Student: How does a binder grip a site made mostly of loops, where greasy proline and phenylalanine rings lie among amides, positive charges and exposed backbone? The target is gliding motility lipoprotein GldH from a Bacteroidota bacterium, and the binder is an 88-residue helical minibinder.

Target sequence: MAIKQIWPLAMVLLLSACTGNLVYDKNLTMPDKQWHWQQRGEFEVAVDDTTATYDLLINTRINRNYPFANMWIMMQERTPDGDSSLIRLELPLFAPDGQPLGVSKGTVFEYRIPVQKSKTYARSGLYKYSVEQNMRINTLPGVLDVGIALEKTGEKF

Starting binder: SFAEEVEGLTDEELRERYLRLLEELKGYIEQYKATDDLDEKERIAQELIEISQKKVAIEDESDEDLGEYSAPYAAALREVMNDWQSLP

A model of the two together, with the target as the first chain:
């Protein structure tokens, strides 16, 4: 009895938090639905609130021609004062049993994957993100778009 | 380039080409599973990637939803590609 009463309220709270806190959400279309190794997704994120915590997400949409269960990404971050970091990220796309881990919408699978959680920014300003595919091939088929999103998740103290 | 080869083909011609690619894909999956030779696995994986690229190009040209024909092979292809990614 108590368990059933808690679940609907938890679902409502999660939806409210997600819809109200999106700071940035941008996607780049892959020409010809293929992601070439030379094509970097470039994103410029203005961060004004250094007292907040954020989740950084990678967005992607793939079609049925995508031949892998995962997607490796190299992401570079450049801070407003010129510091640079480079991270290799694994995006899980299909479970071992073949279930998509994202949302199926007809012929397209949509993914919004948190890759850094409860992130803080030490300085306000413009943060530059560059993403590139890091698969073992020059032209990754079946990728419709790639993007990043930044969602405020709370406050540091 | 393959995208230039399929440009302007009719939907029927595109479907016929797509189905032939799927027969090749099925054959390469079987060949991959039948070999322990790492050089042969590498060659076959590159052929499978190329077929996937060609399927994208045909789908871009076609008004028909050809992706439904690929569905029976999707899991087997991912299994092969996962194995290939794990090779030294």
């Amino acid at each position: 009895m108590a368990i059933k009463q808690i679940w609907p309220l938890a679902m409502v709270l999660l939806l409210s938090a997600c819809t109200g806190n999106l700071v940035y959400d941008k996607n780049l279309t892959m020409p010809d639905k293929q992601w070439h190794w030379q094509q970097r997704g470039e994103f410029e994120v203005a961060v004004d609130d250094t007292t907040a915590t954020y989740d950084l997400l990678i967005n992607t949409r793939i079609n049925r021609n995508y031949p892998f269960a995962n997607m490796w990404i190299m992401m570079q971050e450049r801070t407003p004062d010129g510091d640079s970091s480079l991270i290799r990220l694994e995006l899980p796309l299909f479970a071992p049993d073949g279930q998509p881990l994202g949302v199926s919408k007809g012929t397209v699978f949509e993914y919004r994957i948190p890759v850094q959680k409860s992130k803080t920014y030490a300085r306000s300003g413009l943060y530059k993100y560059s993403v590139e595919q890091n698969m073992r091939i020059n032209t990754l088929p079946g990728v419709l778009d790639v993007g990043i999103a930044l969602e405020k998740t709370g406050e540091k103290f | 380039s393959f995208a230039e080869e399929v440009e302007g083909l009719t939907d029927e011609e595109l479907r016929e080409r797509y189905l032939r690619l799927l027969e090749e894909l099925k054959g390469y999956i079987e060949q991959y599973k039948a070999t322990d030779d790492l050089d042969e696995k590498e060659r076959i994986a590159q052929e499978l990637i190329e077929i996937s690229q060609k399927k994208v190009a045909i789908e871009d040209e076609s008004d028909e939803d050809l992706g439904e024909y690929s569905a029976p092979y999707a899991a087997a292809l991912r299994e092969v590609m996962n194995d290939w990614q794990s090779l030294p």

Tutor: It has to cover nonpolar surface without leaving buried polar groups unpartnered. Every structure here is predicted, and every verdict on binding is inferred from those models, with nothing measured.

Student: Say we engineer K55I into the binder. Gain, loss, or no real change?

Tutor: A predicted gain, so this becomes the working design. On helix 3, isoleucine rests against target N65 just as lysine does. Binder S52 now meets target P67, and binder Q53 and E59 add hydrogen bonds to target Q34 and N63, respectively, though binder V56 leaves target N65 and binder R78 leaves target A69. A compact, uncharged side chain may help the helix settle.

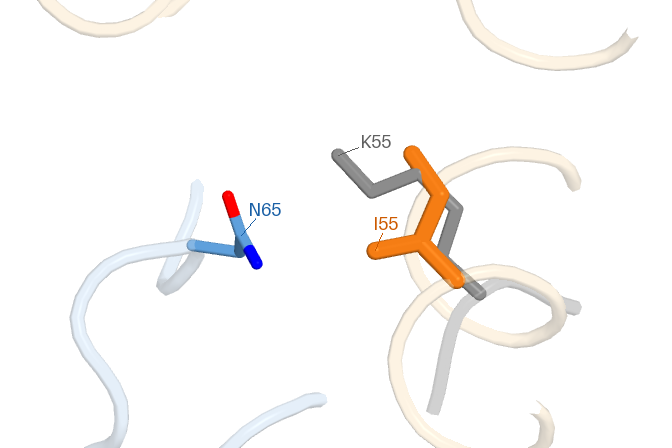
K55I beside target N65, with the old side chain gray, the new one orange and the target blue. The close-ups each come from a single predicted structure, whose polar contacts are dashed; some don't hold up in repeat predictions, and the text doesn't count them.

Student: Any binding benefit from L77F?

Tutor: None, it's a large predicted liability. Either side chain on helix 4 touches target P67, but with phenylalanine the binder shifts. Despite some new contacts, binder S52 loses target P67 and P141, and binder Y18 loses its hydrogen bond to target N65. The ring is probably too bulky here.

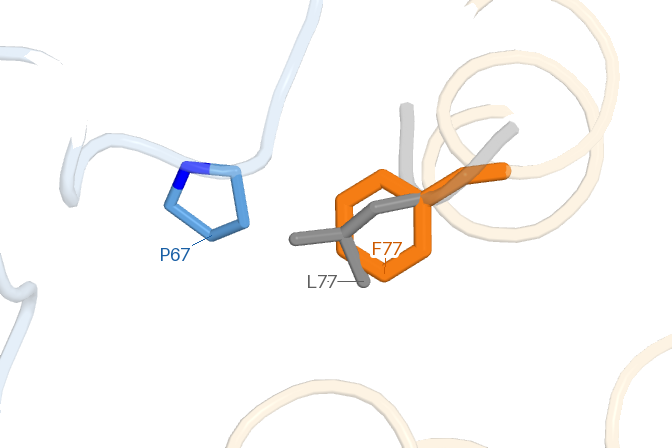
L77F beside target P67.

Student: Would ordering Q53S+E59R give me a better binder?

Tutor: No, a far worse one is predicted. Binder Q53 lies against target Q34 and P141 and hydrogen-bonds to Q34 and T139, while binder E59 bonds to target N63 and N65. The variant cannot be placed reliably, so its contacts are unknown. Serine may be too short, or arginine repelled by target R64; this round cannot separate them.

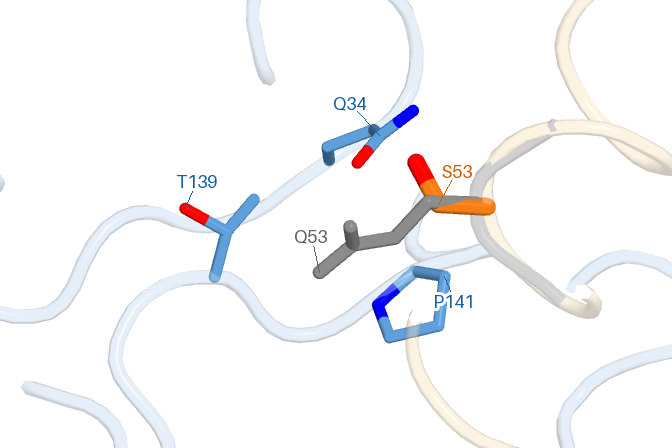
Q53S laid onto the earlier design's pose, with target Q34, T139 and P141.

Student: Explain what L87Y does to binding.

Tutor: It leaves predicted binding about the same. This binder loop leucine only grazes target R136, and tyrosine finds no lasting partner, so we keep leucine.

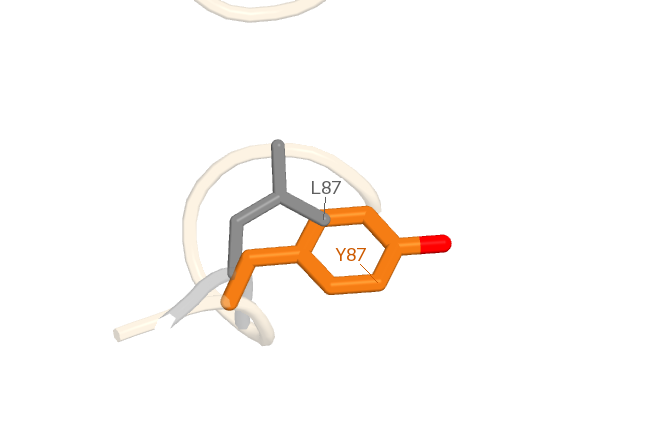
L87Y, with no target residue near enough to draw.

Student: Say we introduce Q53F+V56I. Gain, loss, or no real change?

Tutor: A modelled gain, and both swaps join the working design. Binder F53 gives up glutamine's hydrogen bonds and lies across target Q34, T139 and P141. Binder I56 reaches target N63 and N65 as well as P141, valine's only partner. Among other adjustments, binder E59 gains a salt bridge to target R64. Fuller nonpolar coverage may explain the gain, but neither swap can take sole credit.

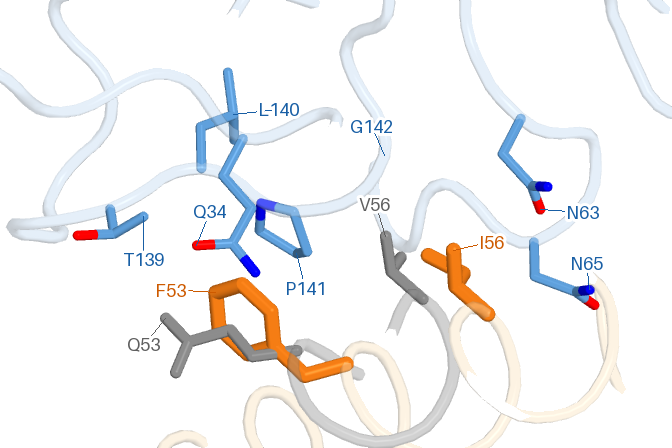
Q53F+V56I with target Q34, N63, N65, T139 and P141.

Student: Any benefit from R78V?

Tutor: None, it's a severe liability in the model. Binder R78, on helix 4, stretches along target P67, F68, A69 and F94 and hydrogen-bonds to the backbone of R64 and Y66. Valine retains only A69. It likely lacks both the reach and the hydrogen-bond donors that suit this loop.

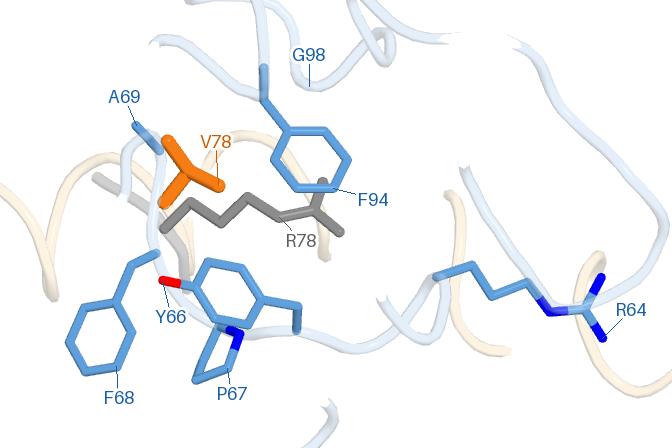
R78V with target R64, Y66, P67, F68, A69 and F94.

Student: Would ordering E59D improve on the working design?

Tutor: No, expect an equivalent binder. Aspartate preserves the hydrogen bonds to target N63 and N65 and the salt bridge to R64, suggesting that the carboxylate matters more than its tether's length. Glutamate stays.

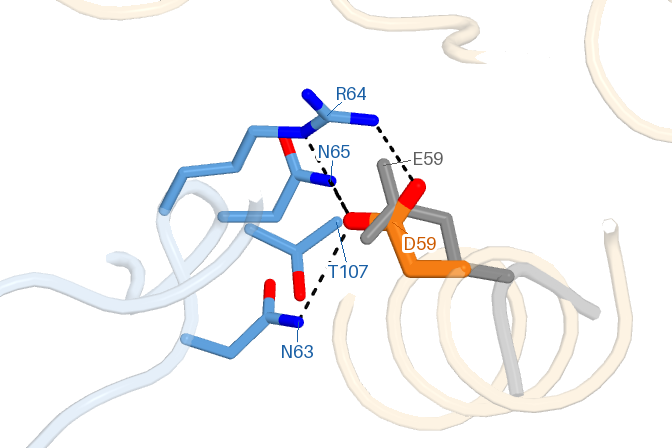
E59D with target N63, R64, N65 and T107.

Student: What does Q85F do to binding?

Tutor: Computed binding is essentially unchanged. Binder Q85 touches target F68 and M135. Phenylalanine keeps M135, trades F68 for target W72 and R136, and adds a backbone hydrogen bond to R136. The exchange seems to balance out, and we don't keep it.

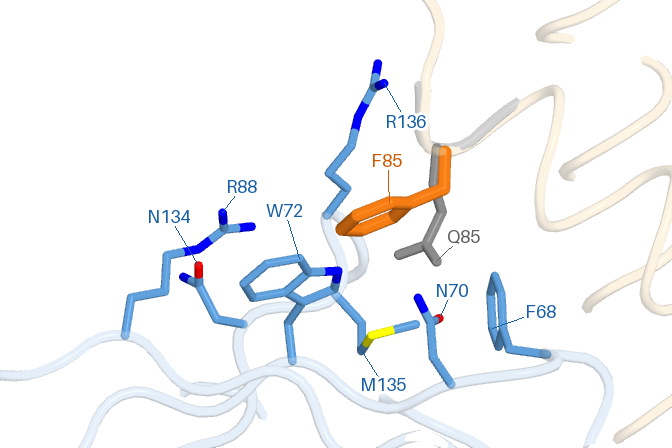
Q85F with target F68, W72, M135 and R136.

Student: Say we build A57D+W84Y. Gain, loss, or neither?

Tutor: No real change is predicted, so neither is adopted. Binder position 57 has no persistent partner either way. Binder W84 covers target F68, R136 and I137, with a backbone hydrogen bond to R136, whereas tyrosine only leans on R136. A new hydrogen bond from binder Q85 to that residue's backbone may compensate.

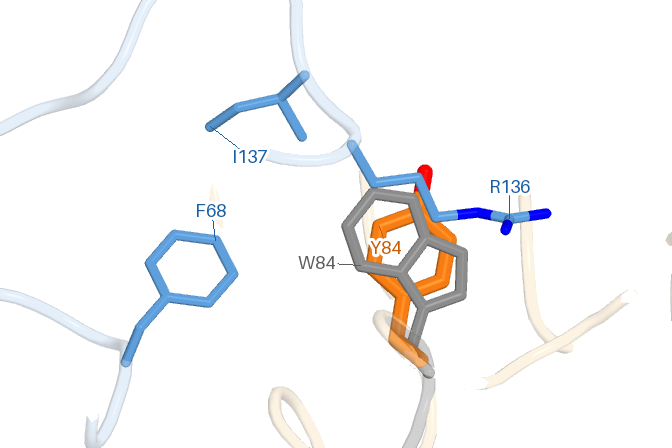
W84Y with target F68, R136 and I137.

Student: Any binding benefit from F53L+W84V?

Tutor: No benefit and no harm in the prediction, so the working design stands. Binder L53 holds target Q34 and P141 but drops T139, and binder V84 sustains none of tryptophan's contacts. Binder I49 and S52 pick up target P141, perhaps offsetting that. The tryptophan seems less necessary than its contacts suggest.

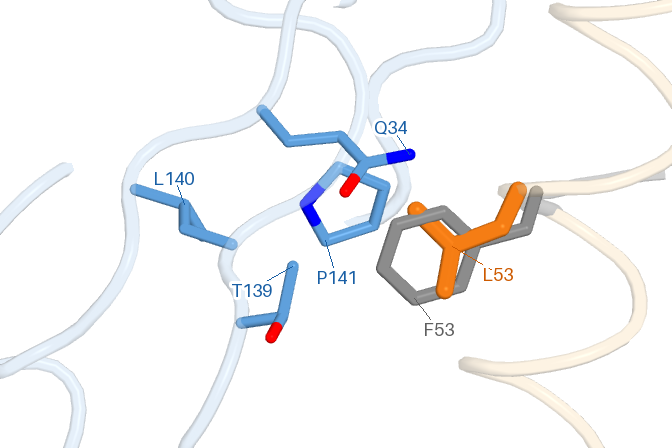
F53L with target Q34, T139, L140 and P141.

Student: Would N82D give me a better binder?

Tutor: No, an equivalent one by prediction. Binder N82 hydrogen-bonds to the backbone of target A69, while aspartate merely brushes target N70. That bond apparently contributes little, though asparagine stays.

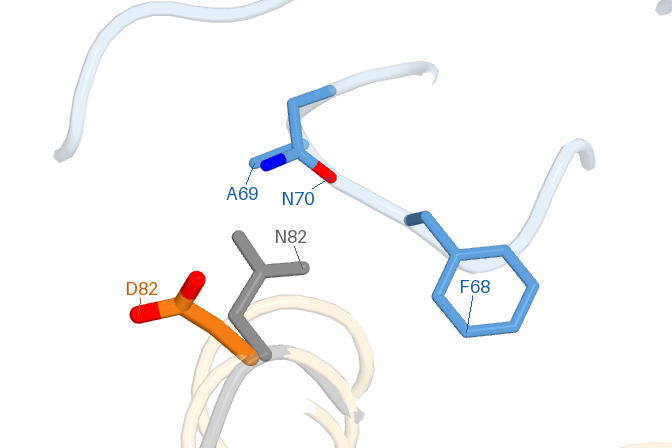
N82D with target F68, A69 and N70.

Student: Explain what F53Y+R78W does.

Tutor: It greatly impairs predicted binding. No trustworthy arrangement emerges to compare with binder F53 over target P141, or binder R78 along the target's P67 loop. Given R78V, losing arginine is the likelier cause, but tyrosine's added hydroxyl cannot be ruled out.

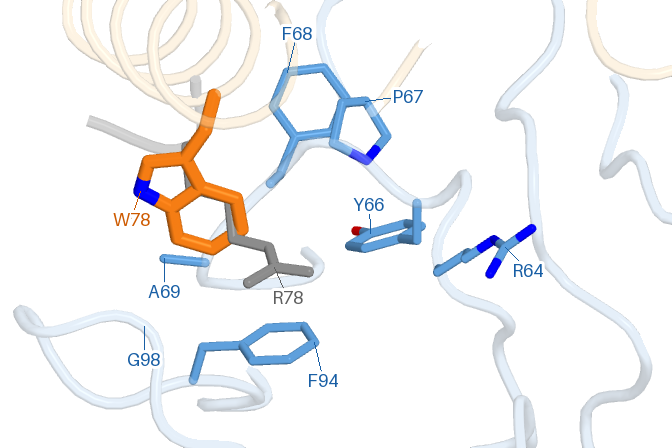
R78W with target R64, Y66, P67, F68, A69 and F94.

Student: Say we engineer in I56Y. Gain, loss, or no real change?

Tutor: A predicted loss. Tyrosine keeps isoleucine's partners, target N63, N65 and P141, adds G142, and hydrogen-bonds to the backbone of N65 and Y66. However, binder E59 loses its salt bridge to target R64, and binder S52 and D60 no longer sit snugly against target P67 and K33. The bigger ring may win its contacts at its neighbours' expense.

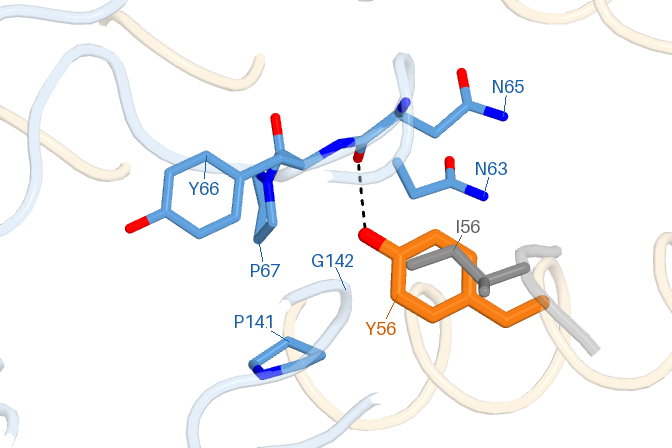
I56Y with target N63, N65, Y66, P141 and G142.

Student: Any benefit from R78L+Q85T?

Tutor: None, the pair is a major predicted liability. Binder L78 still touches target P67, F68, A69 and F94, but cannot make arginine's hydrogen bonds to the backbone. Binder T85 keeps target F68 and loses M135. This suggests that grease alone is insufficient at 78, although the threonine may share the blame.

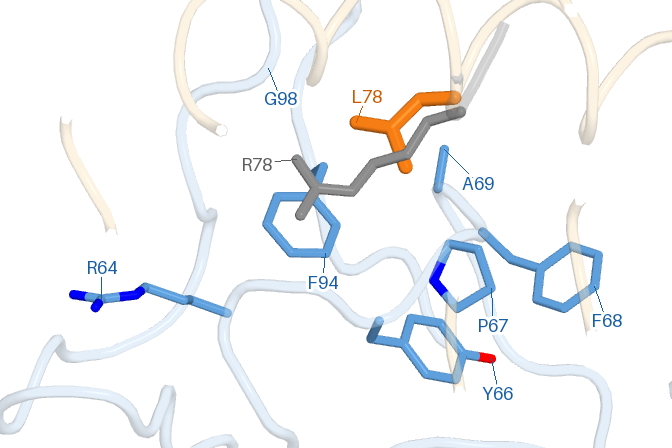
R78L with target R64, Y66, P67, F68, A69 and F94.

Student: Would ordering I49M+R78W give me a better binder?

Tutor: No, the model makes it far worse. Methionine extends binder position 49 from target I137 to P67 and P141 as well. Tryptophan keeps arginine's nonpolar partners but loses its bonds to the target backbone. The binder shifts, parting its S52, F53 and I55 from target P67, Q34 and N65, respectively. Either swap could contribute, but the result fits a need for arginine.

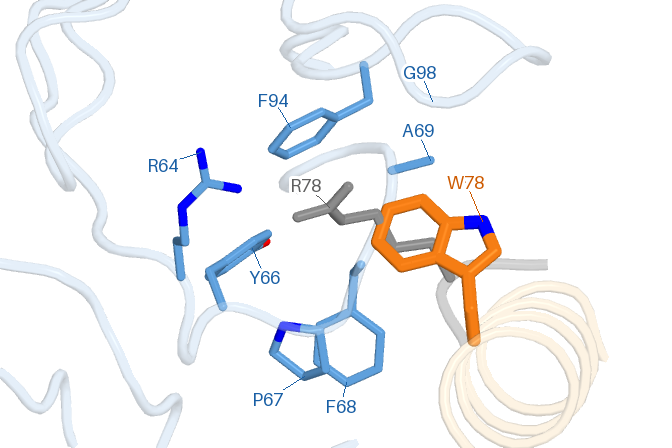
R78W with target R64, Y66, P67, F68, A69 and F94.

Student: What does Y18F+E59D do to binding?

Tutor: It leaves modelled binding much as it is, and neither swap carries forward. Binder position 18, on helix 2, only skims target N65 with or without its hydroxyl. Aspartate again keeps glutamate's links to target N63, R64 and N65.

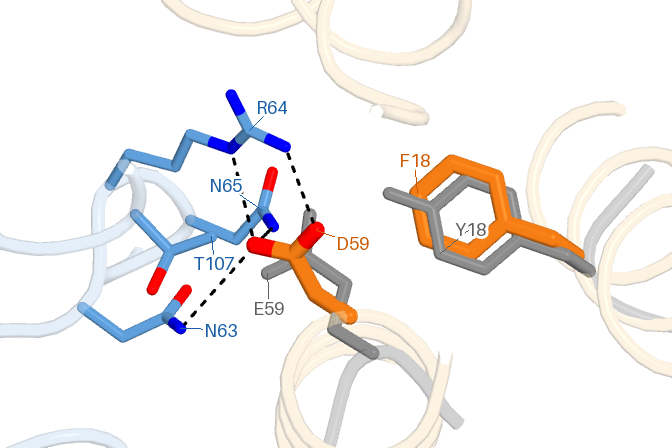
Y18F+E59D with target N63, R64, N65 and T107.

Student: Say we make E59D+A75F. Gain, loss, or neither?

Tutor: No real change is expected. Aspartate keeps the same polar partners. Binder A75 scarcely reaches target G98, while phenylalanine lies against both D97 and G98. The contacts don't explain why that extra coverage earns nothing.

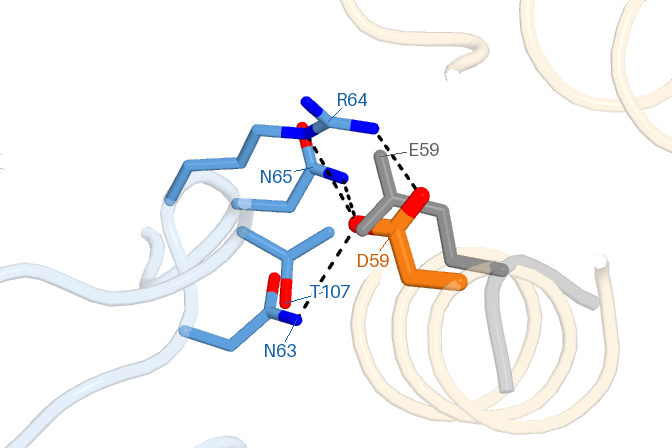
E59D with target N63, R64, N65 and T107.

Student: Which design is best overall?

Tutor: The working design carrying K55I+Q53F+V56I. It is predicted to bind far better than the start, with a confidently modelled interface.

Final binder: SFAEEVEGLTDEELRERYLRLLEELKGYIEQYKATDDLDEKERIAQELIEISFKIIAIEDESDEDLGEYSAPYAAALREVMNDWQSLP

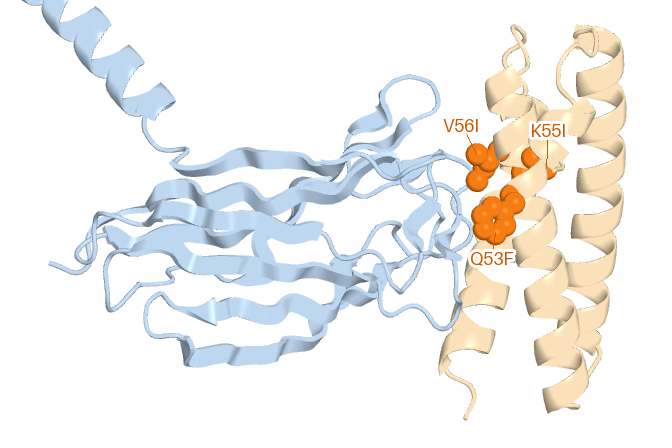
The final complex, with the target pale blue, the binder pale orange and side chains that differ from the start as orange spheres.

Student: So what does this target want from a binder?

Tutor: Above all, the predictions favor arginine at binder position 78, with its stem along the target's P67, F68, A69 and F94 patch and its tip bonding to the loop backbone. Every variant without it fares far worse, even when the nonpolar contacts survive.

On helix 3, they favor isoleucine at 55 against target N65, and the nonpolar pair F53 and I56 over target P141. An acid of either length suits binder position 59, facing target N63, R64 and N65. Binder positions 82, 84, 85 and 87 each tolerate some change without a predicted gain.

Avoid aromatic bulk at binder positions 56 and 77, where isoleucine and leucine fare better, and avoid combining serine at 53 with arginine at 59. The predictions favor side chains that fill the available space while leaving their neighbours' key contacts in place.